Client: The target is a bacterial acyl carrier protein family member: MDDVRARLEQCFLAVFPDLTPAEIPDASPATVEAWDSLANATLVSVIEEEFGVELPMEELAELASFSLLLDHLQSEPNVR

The starting antibody Fv, numbered sequentially along each chain, is: VH: QITLKESGPTLVKPTQTLTLTCTFSGFSLSTSGEPGSWIRQPPGKALEWLASIFRRDPKLYNPSLKSRLTVTKDTSKNQVVLTMTNMDPVDTATYYCARHRFFLGLYWGQGTLVTVSS VL: DIQMTQSPSSLSTSVGDRVTITCRASQDIRSFLAWYQQKPGKAPKLLIYDASTLESGVASRFSGSGSGTDFTFTISSLQPEDVATYFCQQALPLRFTFGQGTKLEIK

Backbone model:
Amino acid sequence: MDDVRARLEQCFLAVFPDLTPAEIPDASPATVEAWDSLANATLVSVIEEEFGVELPMEELAELASFSLLLDHLQSEPNVR
Amino acid sequence: QITLKESGPTLVKPTQTLTLTCTFSGFSLSTSGEPGSWIRQPPGKALEWLASIFRRDPKLYNPSLKSRLTVTKDTSKNQVVLTMTNMDPVDTATYYCARHRFFLGLYWGQGTLVTVSS
Amino acid sequence: DIQMTQSPSSLSTSVGDRVTITCRASQDIRSFLAWYQQKPGKAPKLLIYDASTLESGVASRFSGSGSGTDFTFTISSLQPEDVATYFCQQALPLRFTFGQGTKLEIK
Repeated sequence: MDDVRARLEQCFLAVFPDLTPAEIPDASPATVEAWDSLANATLVSVIEEEFGVELPMEELAELASFSLLLDHLQSEPNVR
Repeated sequence: QITLKESGPTLVKPTQTLTLTCTFSGFSLSTSGEPGSWIRQPPGKALEWLASIFRRDPKLYNPSLKSRLTVTKDTSKNQVVLTMTNMDPVDTATYYCARHRFFLGLYWGQGTLVTVSS
Repeated sequence: DIQMTQSPSSLSTSVGDRVTITCRASQDIRSFLAWYQQKPGKAPKLLIYDASTLESGVASRFSGSGSGTDFTFTISSLQPEDVATYFCQQALPLRFTFGQGTKLEIK
């Protein structure tokens, strides 16, 4: 889904407005200083509302990057 | 059709604690990531964001008021609750609850005027 | 905090005139800006989100433009029912702040 990437990029920009488009593909807690626990919970909420999904609670630590979230959303059958 | 309704006292004395409840209809706090938010507007003045609470229970507070604010939710009642301590006459305002569609803006409740006076 | 500065603070003009209101953000907020109409004693009503996207059911005479720090709200042809206060909001999820408002009146 070509629009899934663009929509996820908007979610990241809303939570991390200082990111540039070039920085987003590699974004993770290791590369984004502002990505603390509050920002992470906010990002999860923004993504869940945008895509109409529920991200798995037990796997959230393993979905902690743009690329991993994108892969998850692209494989999710009920993405809006 | 999403609706929001604020409830709570309309008159509070200085130093008392204000508790306001927002009840959502047509929208479930248990199934949506959109936050419940509280905003106030003193008479004739600008709107001021107070607090937000997300589905997964992260809470955000206006830093200038953080020590006085607590926001909680009760998903079984579809309610968001604001508590504000040590009320003062300058806190007289219309208090709104709102549904934040994140970067898409807010849908507002009707608002409730809270007057703080001796 | 991201401060929103709105101008003018009030405006009086005639039915049929073009109305322009501006908001400036203290830092780059991209397109995360919304415009509201508030009539006396009423809650704000969302008109425009994402800087330029018209909310469903809102008349086409309302429009918004801008990105980054400078945003414009326009009423192409003022109608009597448009008498209200208009304000902007930066809509970033972590914290949002509001412009001071523009009171619009008809001569």

Consultant: All structures and binding effects discussed here are computed predictions rather than laboratory measurements.

Client: The first candidate is VH Phe102Ile. In CDR-H3, the phenylalanine rests against target Val46 and Glu49. How does isoleucine compare?

Consultant: It is superior by the score and becomes the incumbent, the design that subsequent mutations build on. Isoleucine keeps both contacts, while VL Leu94 gains a backbone hydrogen bond with target Ala14 and VH Leu60 leaves target Leu38. A smaller hydrophobic side chain probably lets the Fv settle differently against the target helices.

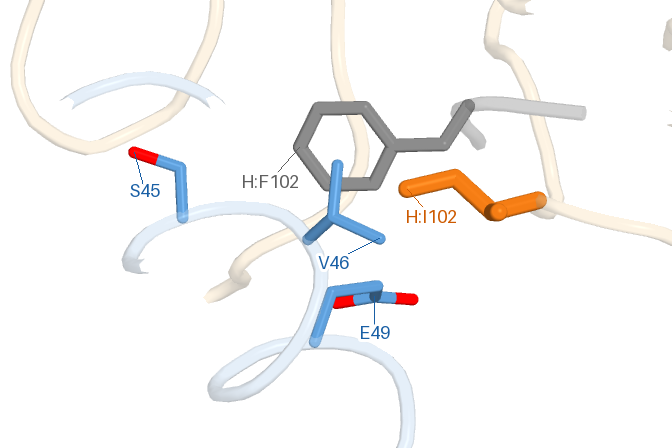
VH Phe102Ile beside target Ser45, Val46 and Glu49, with the old side chain gray, the new one orange and target residues blue. Dashes in these pictures mark polar contacts in a single prediction; the text goes by what most predictions agree on, which may be fewer bonds.

Client: What about VH Gly33Val? This CDR-H1 glycine only grazes target Glu49.

Consultant: The score is essentially unchanged, so the incumbent stays. Valine lies against target Glu48 and Glu49, and a backbone hydrogen bond to the latter passes from VH Glu34 to VH Ile102. Extra nonpolar contact with these acidic side chains seems to be worth little.

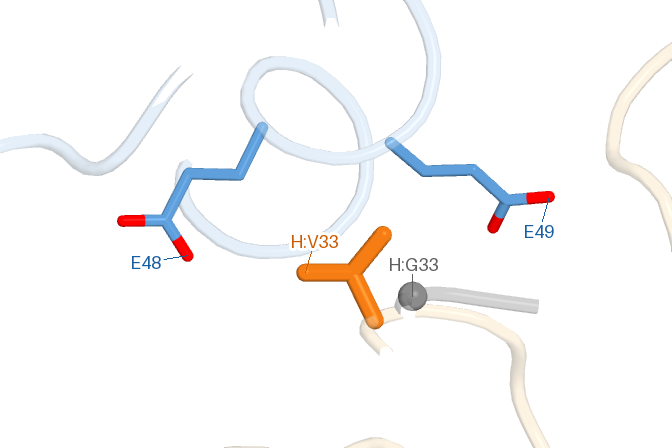
VH Gly33Val with target Glu48 and Glu49.

Client: VL Arg30, in CDR-L1, lightly brushes target Glu9, Leu13 and Pro21. What does VL Arg30Met do?

Consultant: That candidate is inferior by the score. Methionine makes firmer contact with target Leu13, but the backbone bond between VL Leu94 and target Ala14 disappears. Removing a positive charge near target Glu9 may also cost something.

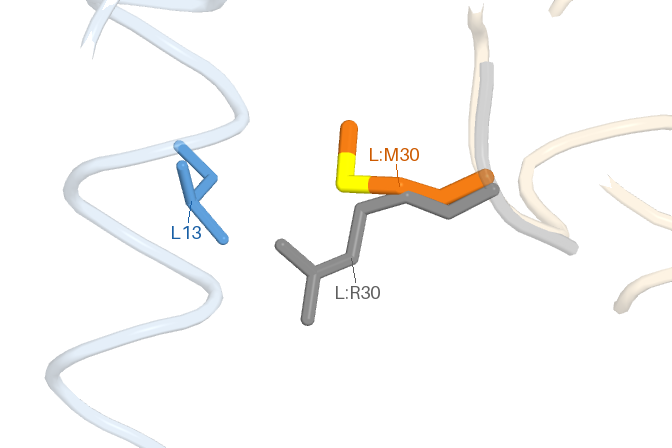
VL Arg30Met near target Leu13, with the old binder laid onto the new pose.

Client: Suppose the isoleucine against target Val46 and Glu49 is replaced through VH Ile102Trp.

Consultant: By the score, the result is far inferior. No reliable binding pose emerges, so I cannot describe new contacts. With isoleucine ahead of phenylalanine and tryptophan far behind isoleucine, the likely explanation is limited room beside this helix.

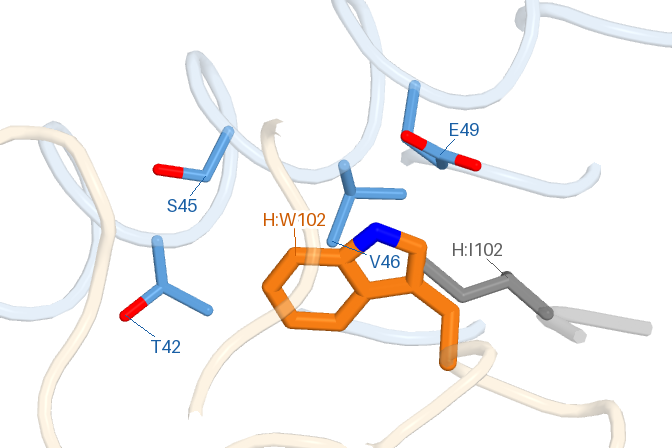
VH Ile102Trp with target Thr42, Ser45, Val46 and Glu49.

Client: Its neighbour VH Phe103 contacts target Gln10, Cys11, Ala14 and Glu50. How does VH Phe103Tyr fare?

Consultant: It is far inferior by the score, and the complex cannot be modelled with confidence. The phenylalanine ring sits between two target helices. Tyrosine adds only a hydroxyl, but that group needs space and a hydrogen-bond partner, which this site may not offer.

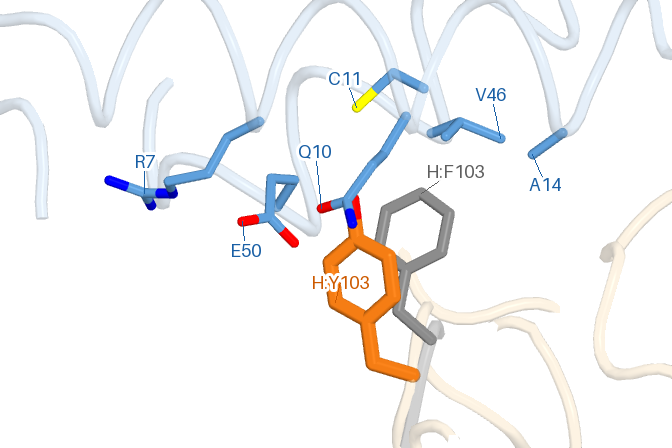
VH Phe103Tyr among target Arg7, Gln10, Cys11, Ala14, Val46 and Glu50.

Client: Take VL Gln27Tyr/Phe32Trp, both in CDR-L1. The glutamine just reaches target Pro17, and the phenylalanine leans on target Gln10.

Consultant: The pair is inferior to the incumbent by the score. The tyrosine lies on target Pro17 and hydrogen-bonds to its backbone, while the tryptophan covers target Gln10, Leu13 and Ala14. However, VL Leu92 loses target Leu13, and VL Leu94 loses its backbone bond. The larger rings may displace CDR-L3, although neither can be blamed individually.

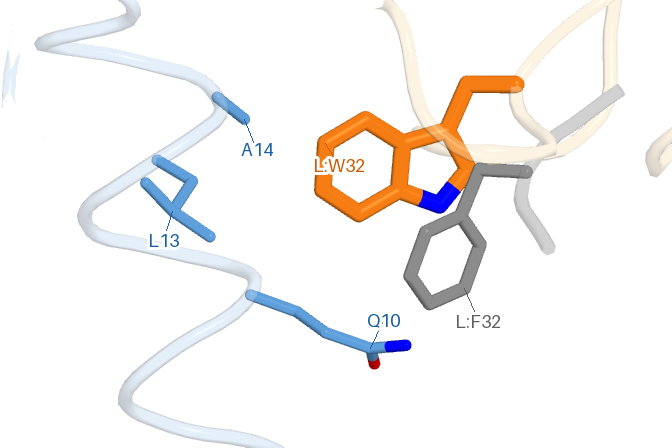
VL Phe32Trp with target Gln10, Leu13 and Ala14.

Client: And VH Glu34Gly/Pro58Asn? The CDR-H1 glutamate touches target Glu49 and makes a backbone hydrogen bond to it, despite their like charges. The CDR-H2 proline sits on target Ala41 and Thr42.

Consultant: This candidate is about level by the score and is not kept. Glycine hardly reaches target Glu49, which now forms a salt bridge with VH Arg99. Asparagine retains target Ala41 and hydrogen-bonds to target Thr42 and Ser45. Those gains may be offset by lost packing at VH Ile102 and VL Leu92, and by loss of the VL Leu94 backbone bond.

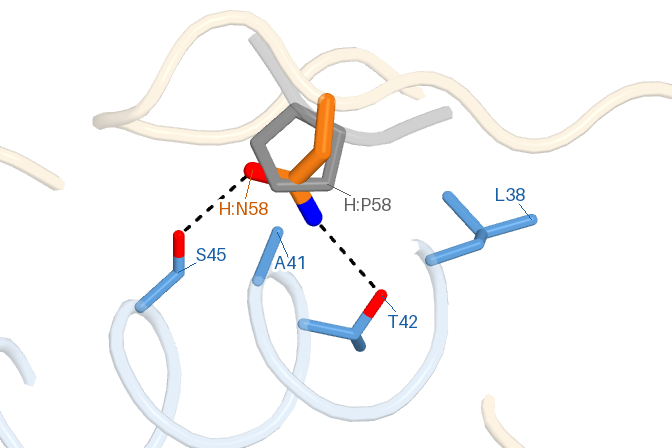
VH Pro58Asn with target Leu38, Ala41, Thr42 and Ser45.

Client: What happens with VH Phe103Tyr/VL Leu94Phe? This changes the ring between the helices and the CDR-L3 leucine that touches and hydrogen-bonds to target Ala14.

Consultant: The combination is far inferior by the score, with no dependable pose. The tyrosine alone has a similar effect, so it could account for this result. We learn little about phenylalanine at VL position 94.

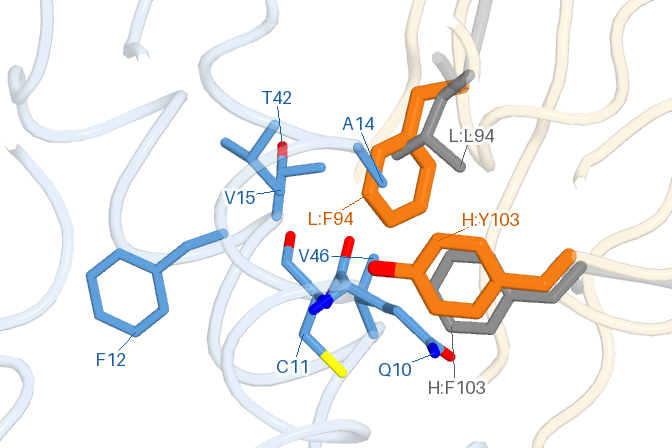
VH Phe103Tyr/VL Leu94Phe laid onto the earlier design's pose, near target Gln10, Cys11, Ala14, Val15, Thr42 and Val46.

Client: How about VH Glu34Met, replacing the glutamate beside target Glu49?

Consultant: The score hardly moves, and the incumbent stands. Methionine contacts target Val46 and Glu49 without the charge repulsion, but the backbone bond at this position goes. CDR-L3 also loses contact with target Ala14 and Pro17, so the gains and losses plausibly cancel.

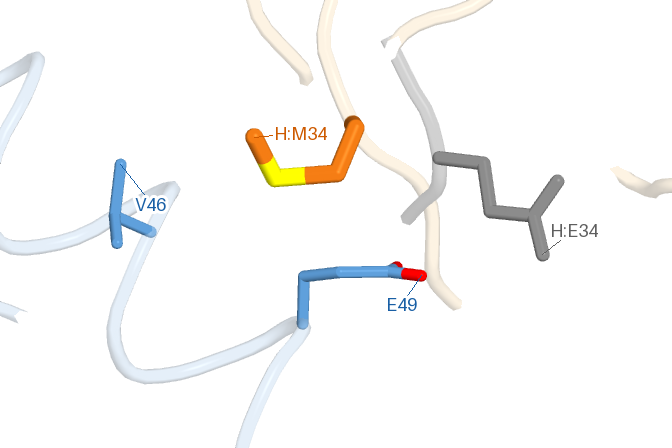
VH Glu34Met with target Val46 and Glu49.

Client: Consider VH Phe54Leu/VL Phe32Ile. The first ring, in CDR-H2, lies over target Thr42 and Ser45, and the second meets target Gln10.

Consultant: This pair is far superior by the score and becomes the incumbent. Both replacements keep those partners. VH Pro35 now presses on target Glu49, and VH Ile102 takes over the backbone bond to that residue from VH Glu34. Smaller aliphatic side chains may allow a closer fit, but the credit belongs to the two mutations together.

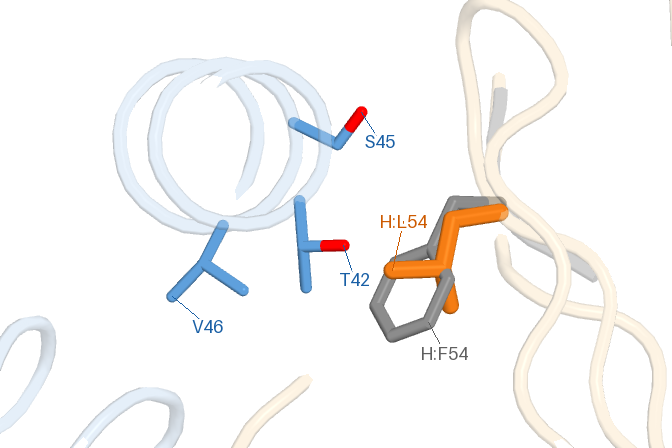
VH Phe54Leu with target Thr42, Ser45 and Val46.

Client: From there, what does VH Pro35Met/Leu60Phe give? The proline has that contact with target Glu49, and the CDR-H2 leucine touches target Thr42.

Consultant: It gives a far inferior candidate by the score. Phenylalanine still meets target Thr42, but methionine only skims target Val46 and Glu49. VH Ile102 loses its backbone bond, and VH Arg56 loses its packing against target Glu48. Either removing the rigid proline or adding the ring could disturb the fit.

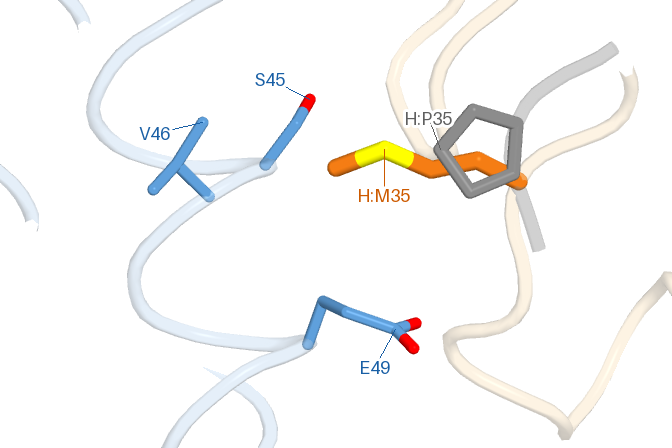
VH Pro35Met with target Ser45, Val46 and Glu49.

Client: How does VH Phe103Tyr/VL Leu94Phe do on this incumbent? The phenylalanine now reaches target Val46 as well, and the leucine still holds target Ala14.

Consultant: Again it is far inferior by the score, and its placement is uncertain. The smaller side chains at VH position 54 and VL position 32 apparently do not help the site accommodate this pair.

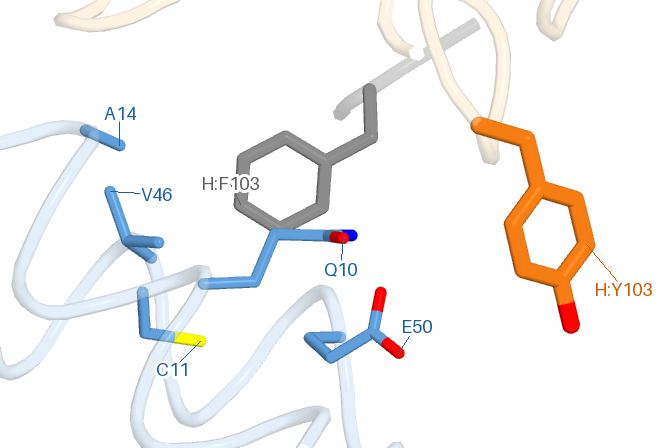
VH Phe103Tyr laid onto the earlier design's pose, with target Gln10, Cys11, Ala14, Val46 and Glu50.

Client: In CDR-L3, VL Leu92 lies along target Gln10 and Leu13. What is the effect of VL Leu92Thr?

Consultant: By the score it is far inferior. Threonine contacts target Ala14 instead, and VL Pro93 shifts from target Pro17 to that same alanine. VL Arg30 and VH Leu60 also lose contacts. The shorter, more polar side chain probably cannot cover the helix surface as leucine does.

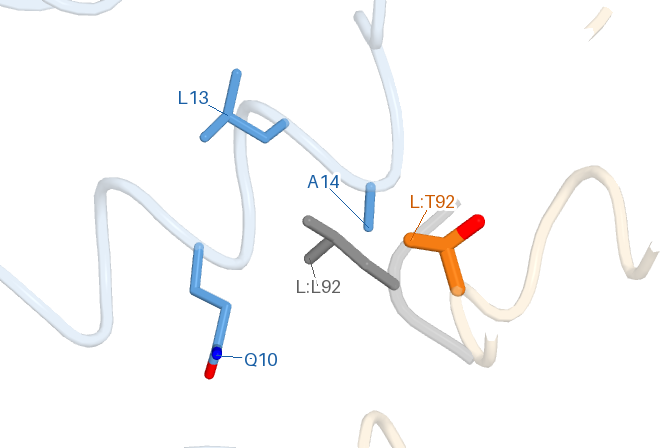
VL Leu92Thr with target Gln10, Leu13 and Ala14.

Client: What about VH Arg56Pro/Phe103Leu? The CDR-H2 arginine touches target Val44, forms a salt bridge with target Glu48 and hydrogen-bonds to the backbone of target Leu55. The phenylalanine spans the two helices.

Consultant: That candidate is far inferior by the score and yields no trustworthy pose. Proline cannot supply the salt bridge and restricts the backbone, while leucine fills less space than the ring. Either could contribute.

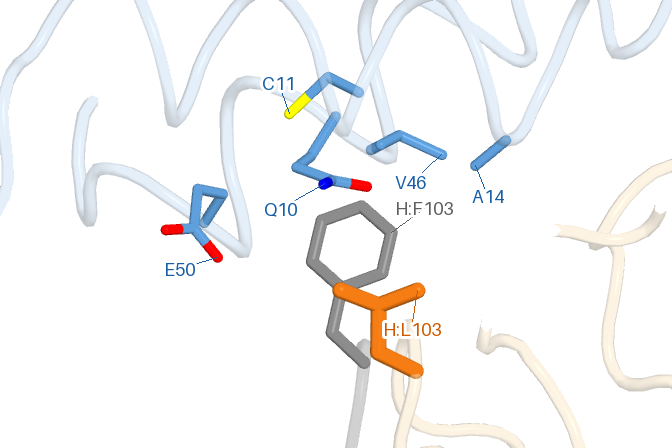
VH Phe103Leu, from the paired mutations, with target Gln10, Cys11, Ala14, Val46 and Glu50.

Client: And VH Phe103Leu alone, where the ring contacts target Gln10, Cys11, Ala14, Val46 and Glu50?

Consultant: It too is far inferior by the score. A pose is predicted, but leucine reaches only target Gln10 and Cys11, losing the other helix, and VH Ile102 loses its backbone bond. Together with the tyrosine result, this suggests a site that needs the reach of a ring without an added hydroxyl.

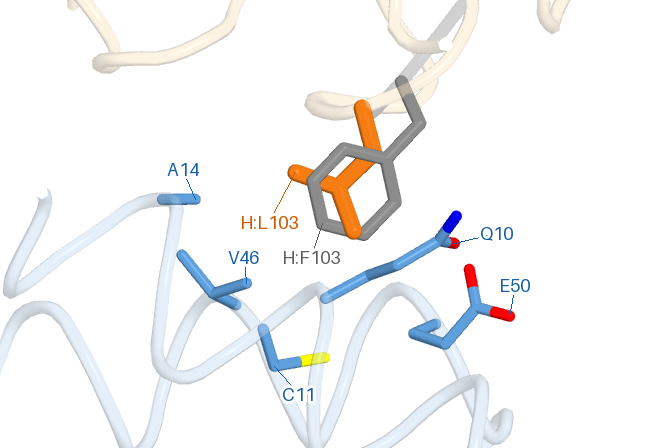
VH Phe103Leu with target Gln10, Cys11, Ala14, Val46 and Glu50.

Client: VH Leu54 rests on target Thr42 and Ser45. How does VH Leu54Asn compare?

Consultant: The score marks it as far inferior, and no clear docking arrangement is predicted. Asparagine is close to leucine in size, so polarity is the likelier problem. Although both target residues carry hydroxyls, this patch seems to prefer a nonpolar cover.

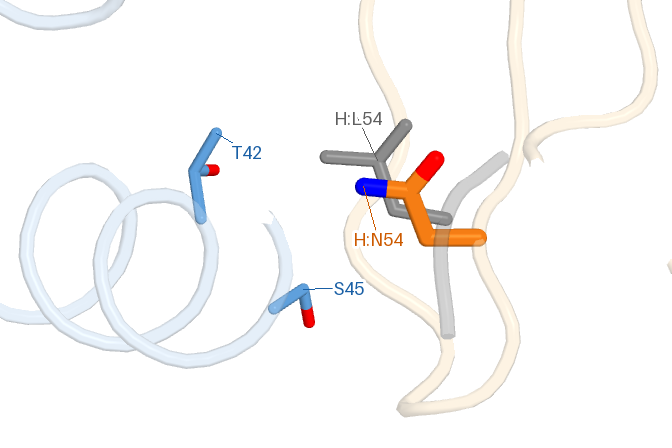
VH Leu54Asn with target Thr42 and Ser45.

Client: Take VH Leu104Lys/VL Pro93Ala. The CDR-H3 leucine has no consistent target contact, and the CDR-L3 proline meets target Pro17.

Consultant: The pair is superior by the score and becomes the incumbent. Alanine keeps target Pro17, and lysine finds no stable partner. VL Leu94 gains target Val46, while VH Leu54 loses target Thr42 and VH Arg56 loses target Val44 and Leu55. These contacts do not readily explain the gain. Positive charge near an acidic target or a more flexible CDR-L3 might help, but neither mutation is tested alone.

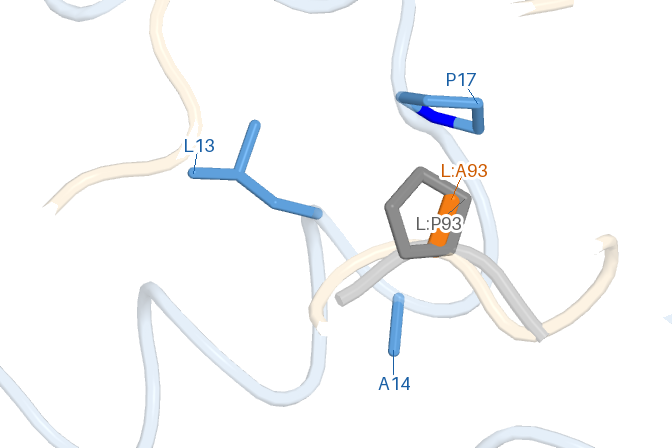
VL Pro93Ala with target Leu13, Ala14 and Pro17.

Client: What does VH Arg101His do? That CDR-H3 arginine makes only glancing contact with target Glu49.

Consultant: It roughly ties by the score and is not carried forward. Histidine is just as peripheral. VH Arg56 and VH Ile102 regain hydrogen bonds, and the latter also touches target Glu50, without a clear benefit.

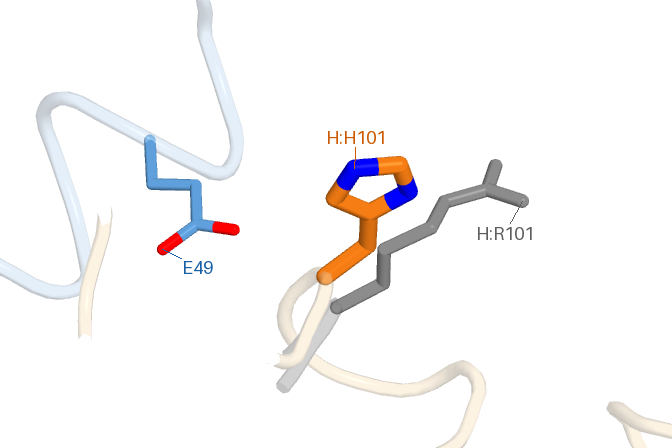
VH Arg101His near target Glu49.

Client: Which design is best overall?

Consultant: The incumbent carrying VH Phe54Leu/Phe102Ile/Leu104Lys and VL Phe32Ile/Pro93Ala. It is far superior to the start by the score, and its interface is predicted with confidence. Its sequence is: VH: QITLKESGPTLVKPTQTLTLTCTFSGFSLSTSGEPGSWIRQPPGKALEWLASILRRDPKLYNPSLKSRLTVTKDTSKNQVVLTMTNMDPVDTATYYCARHRIFKGLYWGQGTLVTVSS VL: DIQMTQSPSSLSTSVGDRVTITCRASQDIRSILAWYQQKPGKAPKLLIYDASTLESGVASRFSGSGSGTDFTFTISSLQPEDVATYFCQQALALRFTFGQGTKLEIK

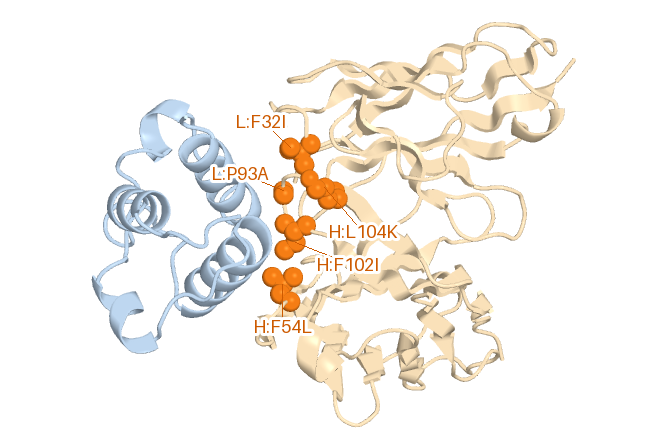
The whole final complex, with the target pale blue, the binder pale orange and side chains that differ from the start as orange spheres.

Client: So what does this target want from a binder?

Consultant: The predictions favor well-sized hydrophobic side chains against its helices. In VH, that means Phe103 between the helices, a compact Ile102 against target Val46 and Glu49, and a nonpolar Leu54 over target Ser45. In VL, Leu92 covers target Gln10 and Leu13, while Leu94 makes a backbone bond with target Ala14. Around them, positive charges meet acidic residues: VH Arg55 and VH Arg56 pair with target Glu48, and VL Arg30 with target Glu9. VL Ile32, VL Ala93 and VH Lys104 are supported only as members of their pairs.

The predictions disfavor tryptophan at VH 102, tyrosine or leucine at VH 103, small polar residues at VH 54 or VL 92, and methionine in place of VL Arg30. They also give little reason to add contacts at the edge when doing so loosens the hold of CDR-L3.